# Fitting a nanobody to an MmcQ/YjbR family protein

How do you grip a surface where acidic side chains lie among exposed loop backbone and hydrophobic patches? Polar groups give up water when buried, so a binder must offer them partners in return. That is the problem posed by our target, an MmcQ/YjbR family DNA-binding protein from Chloroflexota.

Target sequence: MTNQHFPHKATLDRLLLQLPGVQGGQAFGYPAYKIDRKIFLFVDGTGIAIKLPAARVQDLIASDDPAMGPLEVETGVVWREWVSIDRADPEDYAQDMPLVAESIEFVLSRR

Starting nanobody: EVQLVESGGGVVQPGGSLRLSCVASRIFDNSRVHAWYRQTPGNQRDWLATIFSDGSTHYADSVKGRFTVSRDNAKNTVYLQMNSLRPEDTALYYCRDRRSLYWGQGTLVTVSS

Predicted complex (target, then binder):
Amino acid sequence: MTNQHFPHKATLDRLLLQLPGVQGGQAFGYPAYKIDRKIFLFVDGTGIAIKLPAARVQDLIASDDPAMGPLEVETGVVWREWVSIDRADPEDYAQDMPLVAESIEFVLSRR
Amino acid sequence: EVQLVESGGGVVQPGGSLRLSCVASRIFDNSRVHAWYRQTPGNQRDWLATIFSDGSTHYADSVKGRFTVSRDNAKNTVYLQMNSLRPEDTALYYCRDRRSLYWGQGTLVTVSS
Repeated sequence: MTNQHFPHKATLDRLLLQLPGVQGGQAFGYPAYKIDRKIFLFVDGTGIAIKLPAARVQDLIASDDPAMGPLEVETGVVWREWVSIDRADPEDYAQDMPLVAESIEFVLSRR
Repeated sequence: EVQLVESGGGVVQPGGSLRLSCVASRIFDNSRVHAWYRQTPGNQRDWLATIFSDGSTHYADSVKGRFTVSRDNAKNTVYLQMNSLRPEDTALYYCRDRRSLYWGQGTLVTVSS
């Protein structure tokens, strides 16, 4: 019926799909967003993960923002180029749009 | 180790209660975000509840008012208190650290009519 797997996705679609060149997709079994076929953000439940340079990720995790955290994949292995962000109100992801812009620039700069 | 092990599932009558537990092998810090999901055969995992790093909680409409998520960081444990259980709550229940891509084996809850 209406029991959605990803409760914040509709808001993220509105924020992200309006950006030039951004398309929806799938990554790791989750809804994701890509530009030039490169995944830069995916949605997991009420949270997101954004791909950024490792030094930037470390700065965000060390900040006072409790929404920011690392992304572990298994056995203590951290994906160093991904920051996890968790906000209870999906409209609050609008404040992360500067990071989305950084992420898009980062993934487009990679060969 | 970020892996979490779910337990506390079992068979219960409609209207009954169960408390599920989700235990980690290492002490939580205050930055962890945990969520509960459930899955029936042939379907995707449905999100149920999230407990955020500040302790605030968010619930799917289907369980709001009946289920309560809580966390005891000193015990490395996340709980799901399930009250007023219904046959449609029968599922395999999973706990996750939202900041990890790991999925455990889950714990089975059966609500028999």

All structures and binding changes here are computed, not measured in a laboratory. Numbering is sequential along each chain, without an antibody scheme, and mutations are always in the binder.

## Round 1: Arg98His

Does Arg98His reduce the binder's hold on the target?

Result: Yes, the predicted hold is reduced. In CDR3, Arg98 forms salt bridges with target Asp44 and Asp86 and hydrogen-bonds to target Ser84 and the Ile48 backbone. Histidine merely rests against target Gly45, probably too short and too weakly charged to substitute. The starting design remains the running best.

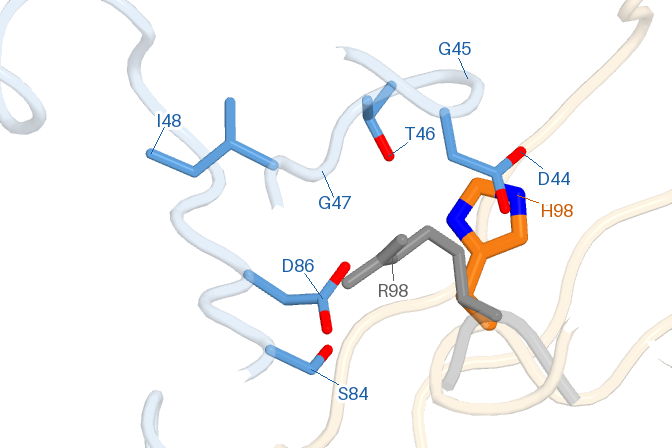
Arg98His, with the old side chain gray, the new one orange, and target residues including Asp44, Ser84 and Asp86 blue. Only one of the repeated predictions is pictured each time, with dashes for its possible hydrogen bonds; a bond that most other predictions lack is treated as absent in the text.

## Round 2: Thr50Tyr/Phe52Glu/Ser100Lys

With Thr50Tyr/Phe52Glu/Ser100Lys, is binding tightened or loosened?

Result: Greatly loosened, by the look of the prediction. In CDR2, Thr50 hydrogen-bonds to target Thr46 and Phe52 lies against target Asp86, Arg87 and Ala88; CDR3's Ser100 grazes target Glu72. The variant cannot be placed reliably. Glutamate might repel target Asp86, but no single mutation can be blamed.

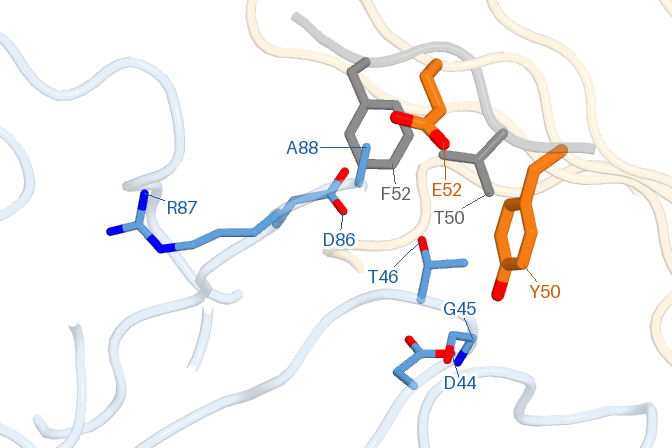
Thr50Tyr and Phe52Glu, with target Thr46, Asp86, Arg87 and Ala88.

## Round 3: Ser56Lys

What does Ser56Lys do to the strength of the complex?

Result: Nothing notable is predicted. Neither side chain makes a lasting contact from this CDR2 position, and serine stays.

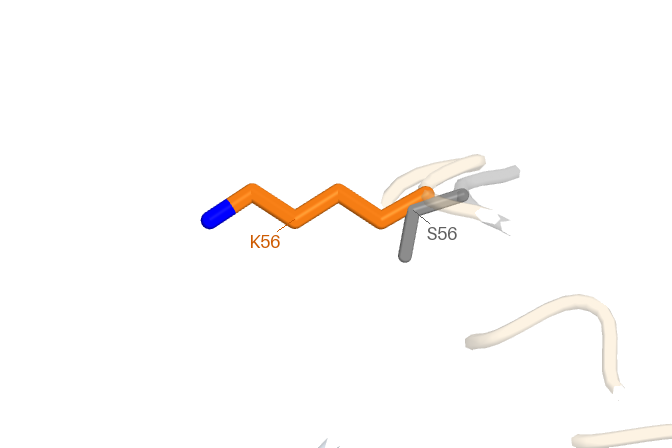
Ser56Lys, with no target residue near enough to draw.

## Round 4: Arg32Lys/Arg99His/Tyr102Asp

Would Arg32Lys/Arg99His/Tyr102Asp be a step backward?

Result: Yes, predicted binding worsens sharply. CDR1's Arg32 pairs with target Glu72, while in CDR3 Arg99 binds target Asp86 and loop backbone, and Tyr102 brushes target Val73. No dependable arrangement emerges for the variant. Together, the mutations make the binder more negative, which plausibly suits this acidic site poorly.

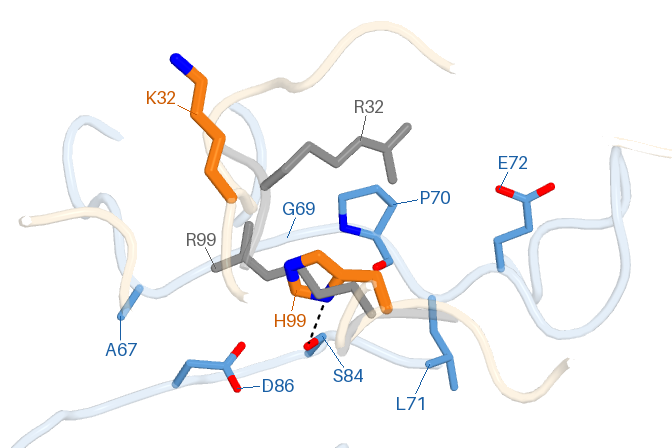
Arg32Lys and Arg99His, with target Ala67, Glu72 and Asp86.

## Round 5: Leu101Gly

In the model, does Leu101Gly tighten or loosen the complex?

Result: It greatly tightens the modelled complex. CDR3's Leu101 nestles against target Tyr30, Phe42, Leu71 and Val73, and its backbone hydrogen-bonds to that of target Glu72. Glycine only skims target Pro70 and Glu72.

Why would surrendering hydrophobic contacts help? The binder shifts: framework Arg45 moves its backbone hydrogen bond from target His5 to Tyr30, and framework Tyr37 settles against target Asp44, though Thr50 loses its bond to target Thr46. A small, flexible residue may permit a better overall fit. This becomes the running best.

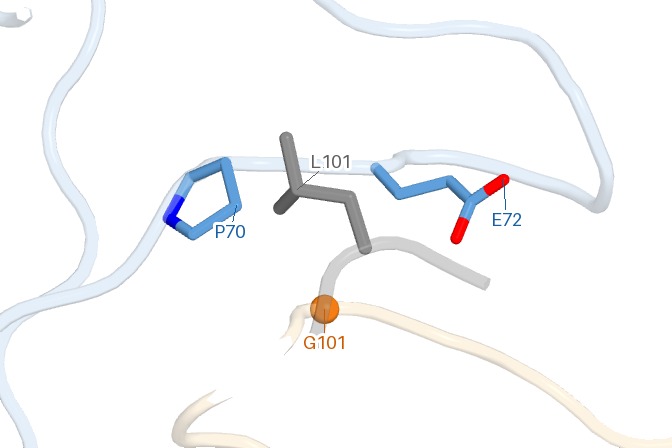
Leu101Gly, with the old binder laid onto the new pose beside target Pro70 and Glu72.

## Round 6: Phe52Tyr

May I ask whether Phe52Tyr reduces the hold?

Result: No, the predicted hold becomes firmer. The ring still lies against target Asp86, Arg87 and Ala88, and the residue now hydrogen-bonds to target Thr46, Asp86 and the Arg87 backbone. The added hydroxyl seems well matched to these polar neighbours. Binder Thr50 also regains its bond to target Thr46. Tyr52 joins Gly101 in the running best.

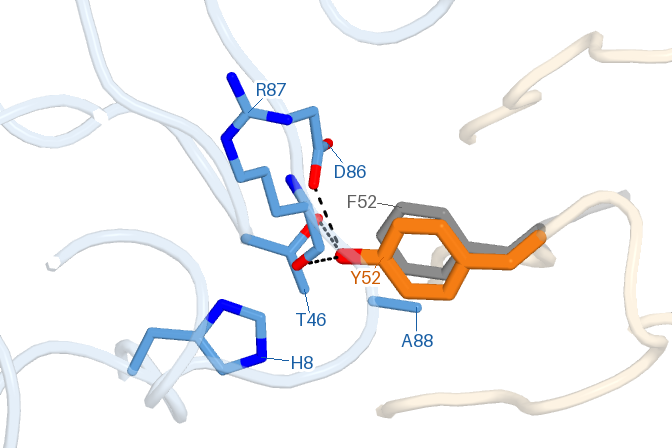
Phe52Tyr, with target Thr46, Asp86, Arg87 and Ala88.

## Round 7: His58Ile

With His58Ile, is binding tightened or loosened?

Result: Seemingly neither, as computed. Either side chain at this CDR2 position leans on target Pro7 and Thr46, suggesting that histidine's polarity matters little here. The mutation is not kept.

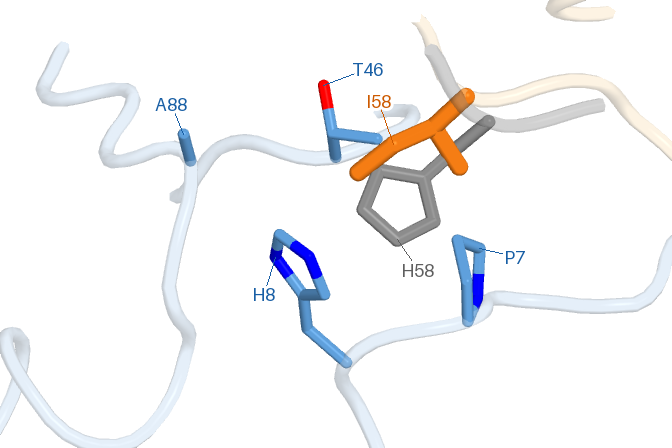
His58Ile, with target Pro7, His8, Thr46 and Ala88.

## Round 8: Thr50Lys/His58Gly/Ser100Trp

What does Thr50Lys/His58Gly/Ser100Trp do to the complex?

Result: It weakens it severely in the prediction. Beforehand, binder Thr50 and His58 both touch target Thr46, and binder Ser100 grazes target Pro70. Afterwards, the placement is too uncertain to read. Crowding at binder position 50 or lost packing at 58 could contribute, but the effects cannot be separated.

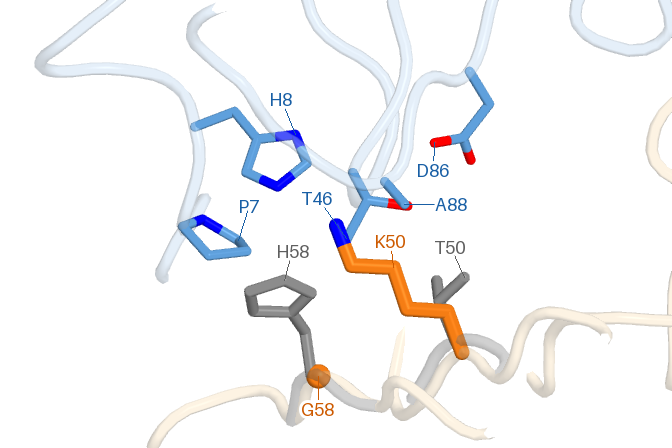
Thr50Lys and His58Gly laid onto the earlier pose, with target Pro7 and Thr46.

## Round 9: Tyr102Trp

Would Tyr102Trp be a step backward?

Result: No, predicted binding stands about still. Either ring only brushes target Glu72, and binder Val33 loses contact with target Asp86 at no evident cost. Tyrosine stays.

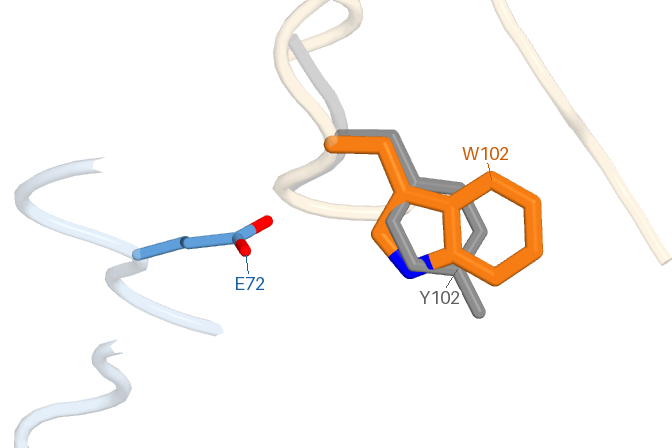
Tyr102Trp, with target Glu72.

## Round 10: Thr50His

Does Thr50His tighten or loosen the modelled complex?

Result: It loosens the modelled complex greatly. Threonine both touches and hydrogen-bonds to target Thr46, whereas histidine leaves the binder without a reliable placement. Tyrosine and lysine also appear here in poorly faring combinations, so space is probably limited.

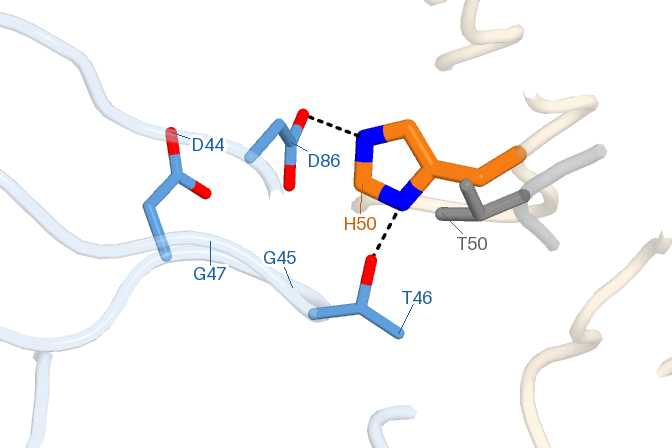
Thr50His, with target Asp44, Thr46 and Asp86.

## Round 11: Asp54Ser/Ser56Lys/His58Ile

Does Asp54Ser/Ser56Lys/His58Ile reduce the binder's hold?

Result: No, the computed hold becomes firmer. In CDR2, Lys56 hydrogen-bonds to the backbone of target Ala88, a residue serine hardly reaches. Ile58 keeps the packing against target Pro7 and Thr46, and binder position 54 has no stable contact before or after.

Ser56Lys and His58Ile each change little alone, although the lysine's solo test precedes the shift in pose. The new bond may help, as may removing a negative charge, but credit belongs to the combination. All three enter the running best.

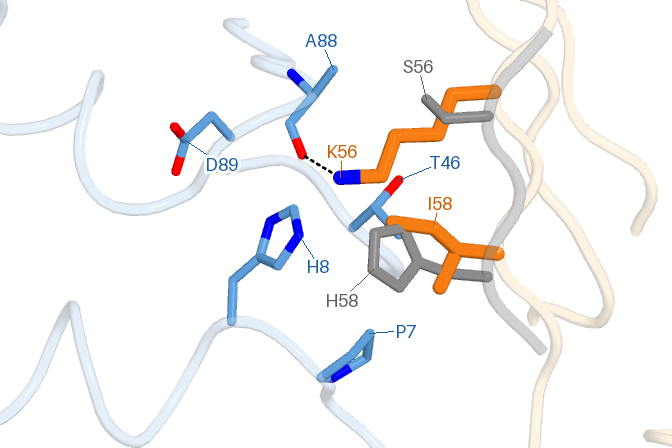
Ser56Lys and His58Ile, with target Pro7, Thr46, Ala88 and Asp89.

## Round 12: Phe28Leu

With Phe28Leu, is binding tightened or loosened?

Result: Neither, by the look of the model. This CDR1 position does not steadily engage the target with either side chain, and phenylalanine stays.

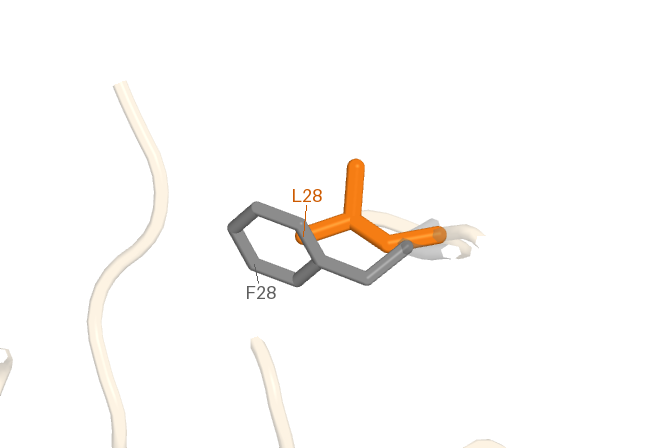
Phe28Leu, with no target residue near enough to draw.

## Round 13: Arg99Phe

What does Arg99Phe do to the strength of the complex?

Result: It is predicted to weaken it greatly. In the running best, Arg99 hydrogen-bonds to the backbone of target Ser63, Asp65 and Met68 and lies against target Pro66. Phenylalanine only contacts target Ala67. Its ring cannot donate hydrogen bonds to backbone carbonyls, which likely explains the loss.

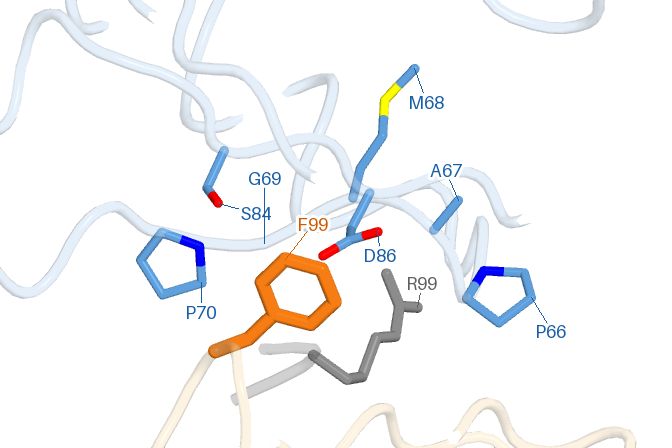
Arg99Phe, with target Pro66, Ala67 and Met68.

## Round 14: Gly101Met

Would Gly101Met be a step backward?

Result: Yes, predicted binding becomes much worse. Where glycine hardly meets the target, methionine recovers leucine's contacts with target Tyr30, Phe42, Leu71 and Val73. But the binder shifts, breaking hydrogen bonds from framework Tyr37 to target Asp44 and from framework Gln44 to the target Gly29 backbone. Filling this patch apparently costs a better fit elsewhere, and glycine stays.

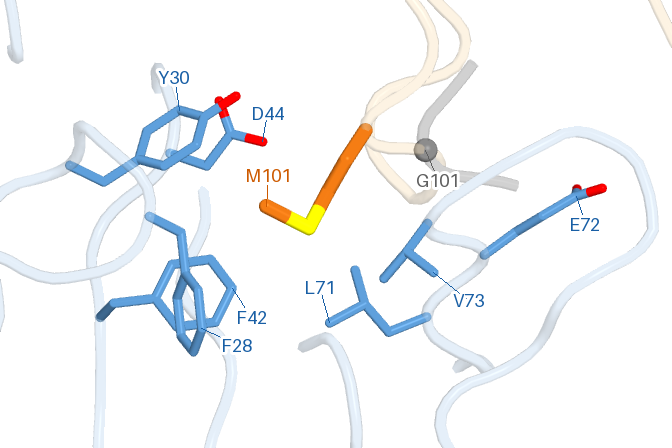
Gly101Met, with the old binder laid onto the new pose beside target Tyr30, Phe42, Leu71 and Val73.

## Round 15: Arg96Phe/Arg98Leu/Arg99Lys

Does Arg96Phe/Arg98Leu/Arg99Lys tighten or loosen the complex?

Result: It loosens the modelled complex drastically, leaving no trustworthy pose. The mutations remove CDR3's salt-bridge partners for target Asp44 and Asp86, along with the arginine that binds the target's loop backbone. Lost charge pairing is a likely cause, though each mutation's share is unknown.

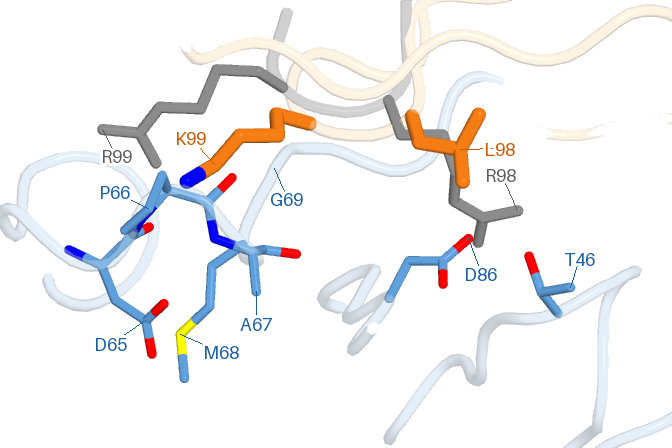
Arg98Leu and Arg99Lys laid onto the earlier pose, with target Asp65, Met68 and Asp86.

## Round 16: Arg99Tyr

And does Arg99Tyr reduce the hold?

Result: Yes, the predicted hold is greatly reduced, and the binder cannot be positioned with confidence. A hydroxyl on a rigid ring apparently cannot replace arginine's spread of donors to the backbone of target Ser63, Asp65 and Met68.

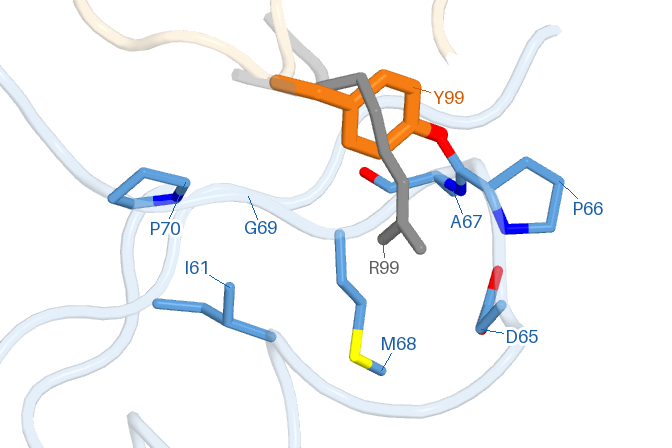
Arg99Tyr laid onto the earlier pose, with target Asp65, Pro66 and Met68.

## Round 17: Arg96Phe

With Arg96Phe alone, is binding tightened or loosened?

Result: Greatly loosened, according to the prediction. Arg96 forms a salt bridge with target Asp44, and the variant finds no convincing placement. Phenylalanine removes the charge and adds a bulky ring, either of which could be responsible.

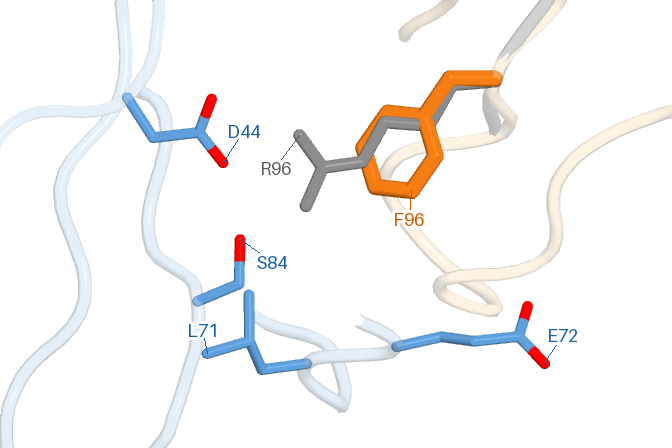
Arg96Phe laid onto the earlier pose, with target Asp44, Leu71, Glu72 and Ser84.

## What does this target want?

The overall best design carries Phe52Tyr/Asp54Ser/Ser56Lys/His58Ile/Leu101Gly and is predicted to bind far better than the start.

Final sequence: EVQLVESGGGVVQPGGSLRLSCVASRIFDNSRVHAWYRQTPGNQRDWLATIYSSGKTIYADSVKGRFTVSRDNAKNTVYLQMNSLRPEDTALYYCRDRRSGYWGQGTLVTVSS

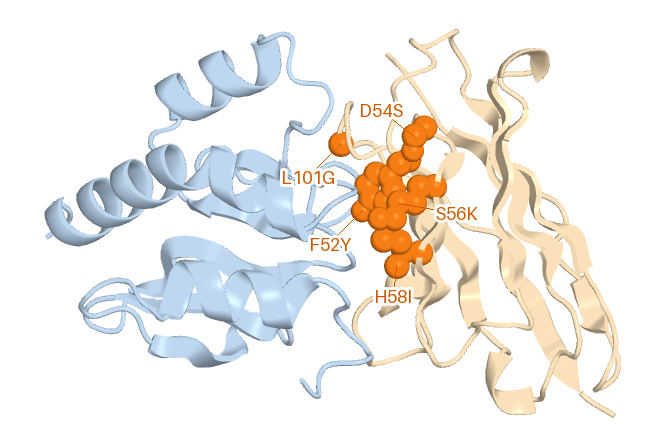
The final complex, with the target pale blue, the binder pale orange and the changed side chains as orange spheres.

The predictions favor arginines in CDR3: Arg96 for target Asp44, Arg98 for target Asp44 and Asp86, and Arg99 for the target's loop backbone. Every tested variant that replaces any of them fares worse. At binder position 101, glycine is favored over leucine or methionine, apparently because it lets the framework settle against target Gly29 and Tyr30.

In CDR2, the predictions favor a small, polar Thr50 against target Thr46, and a Tyr52 that both packs and hydrogen-bonds around target Asp86. Binder Ser54, Lys56 and Ile58 are favored as a set, while conservative swaps at binder positions 28 and 102 change little.

They argue against stripping positive charge from CDR3, enlarging binder position 50, or filling the hydrophobic patch from binder position 101, where richer local contacts accompany a weaker modelled complex.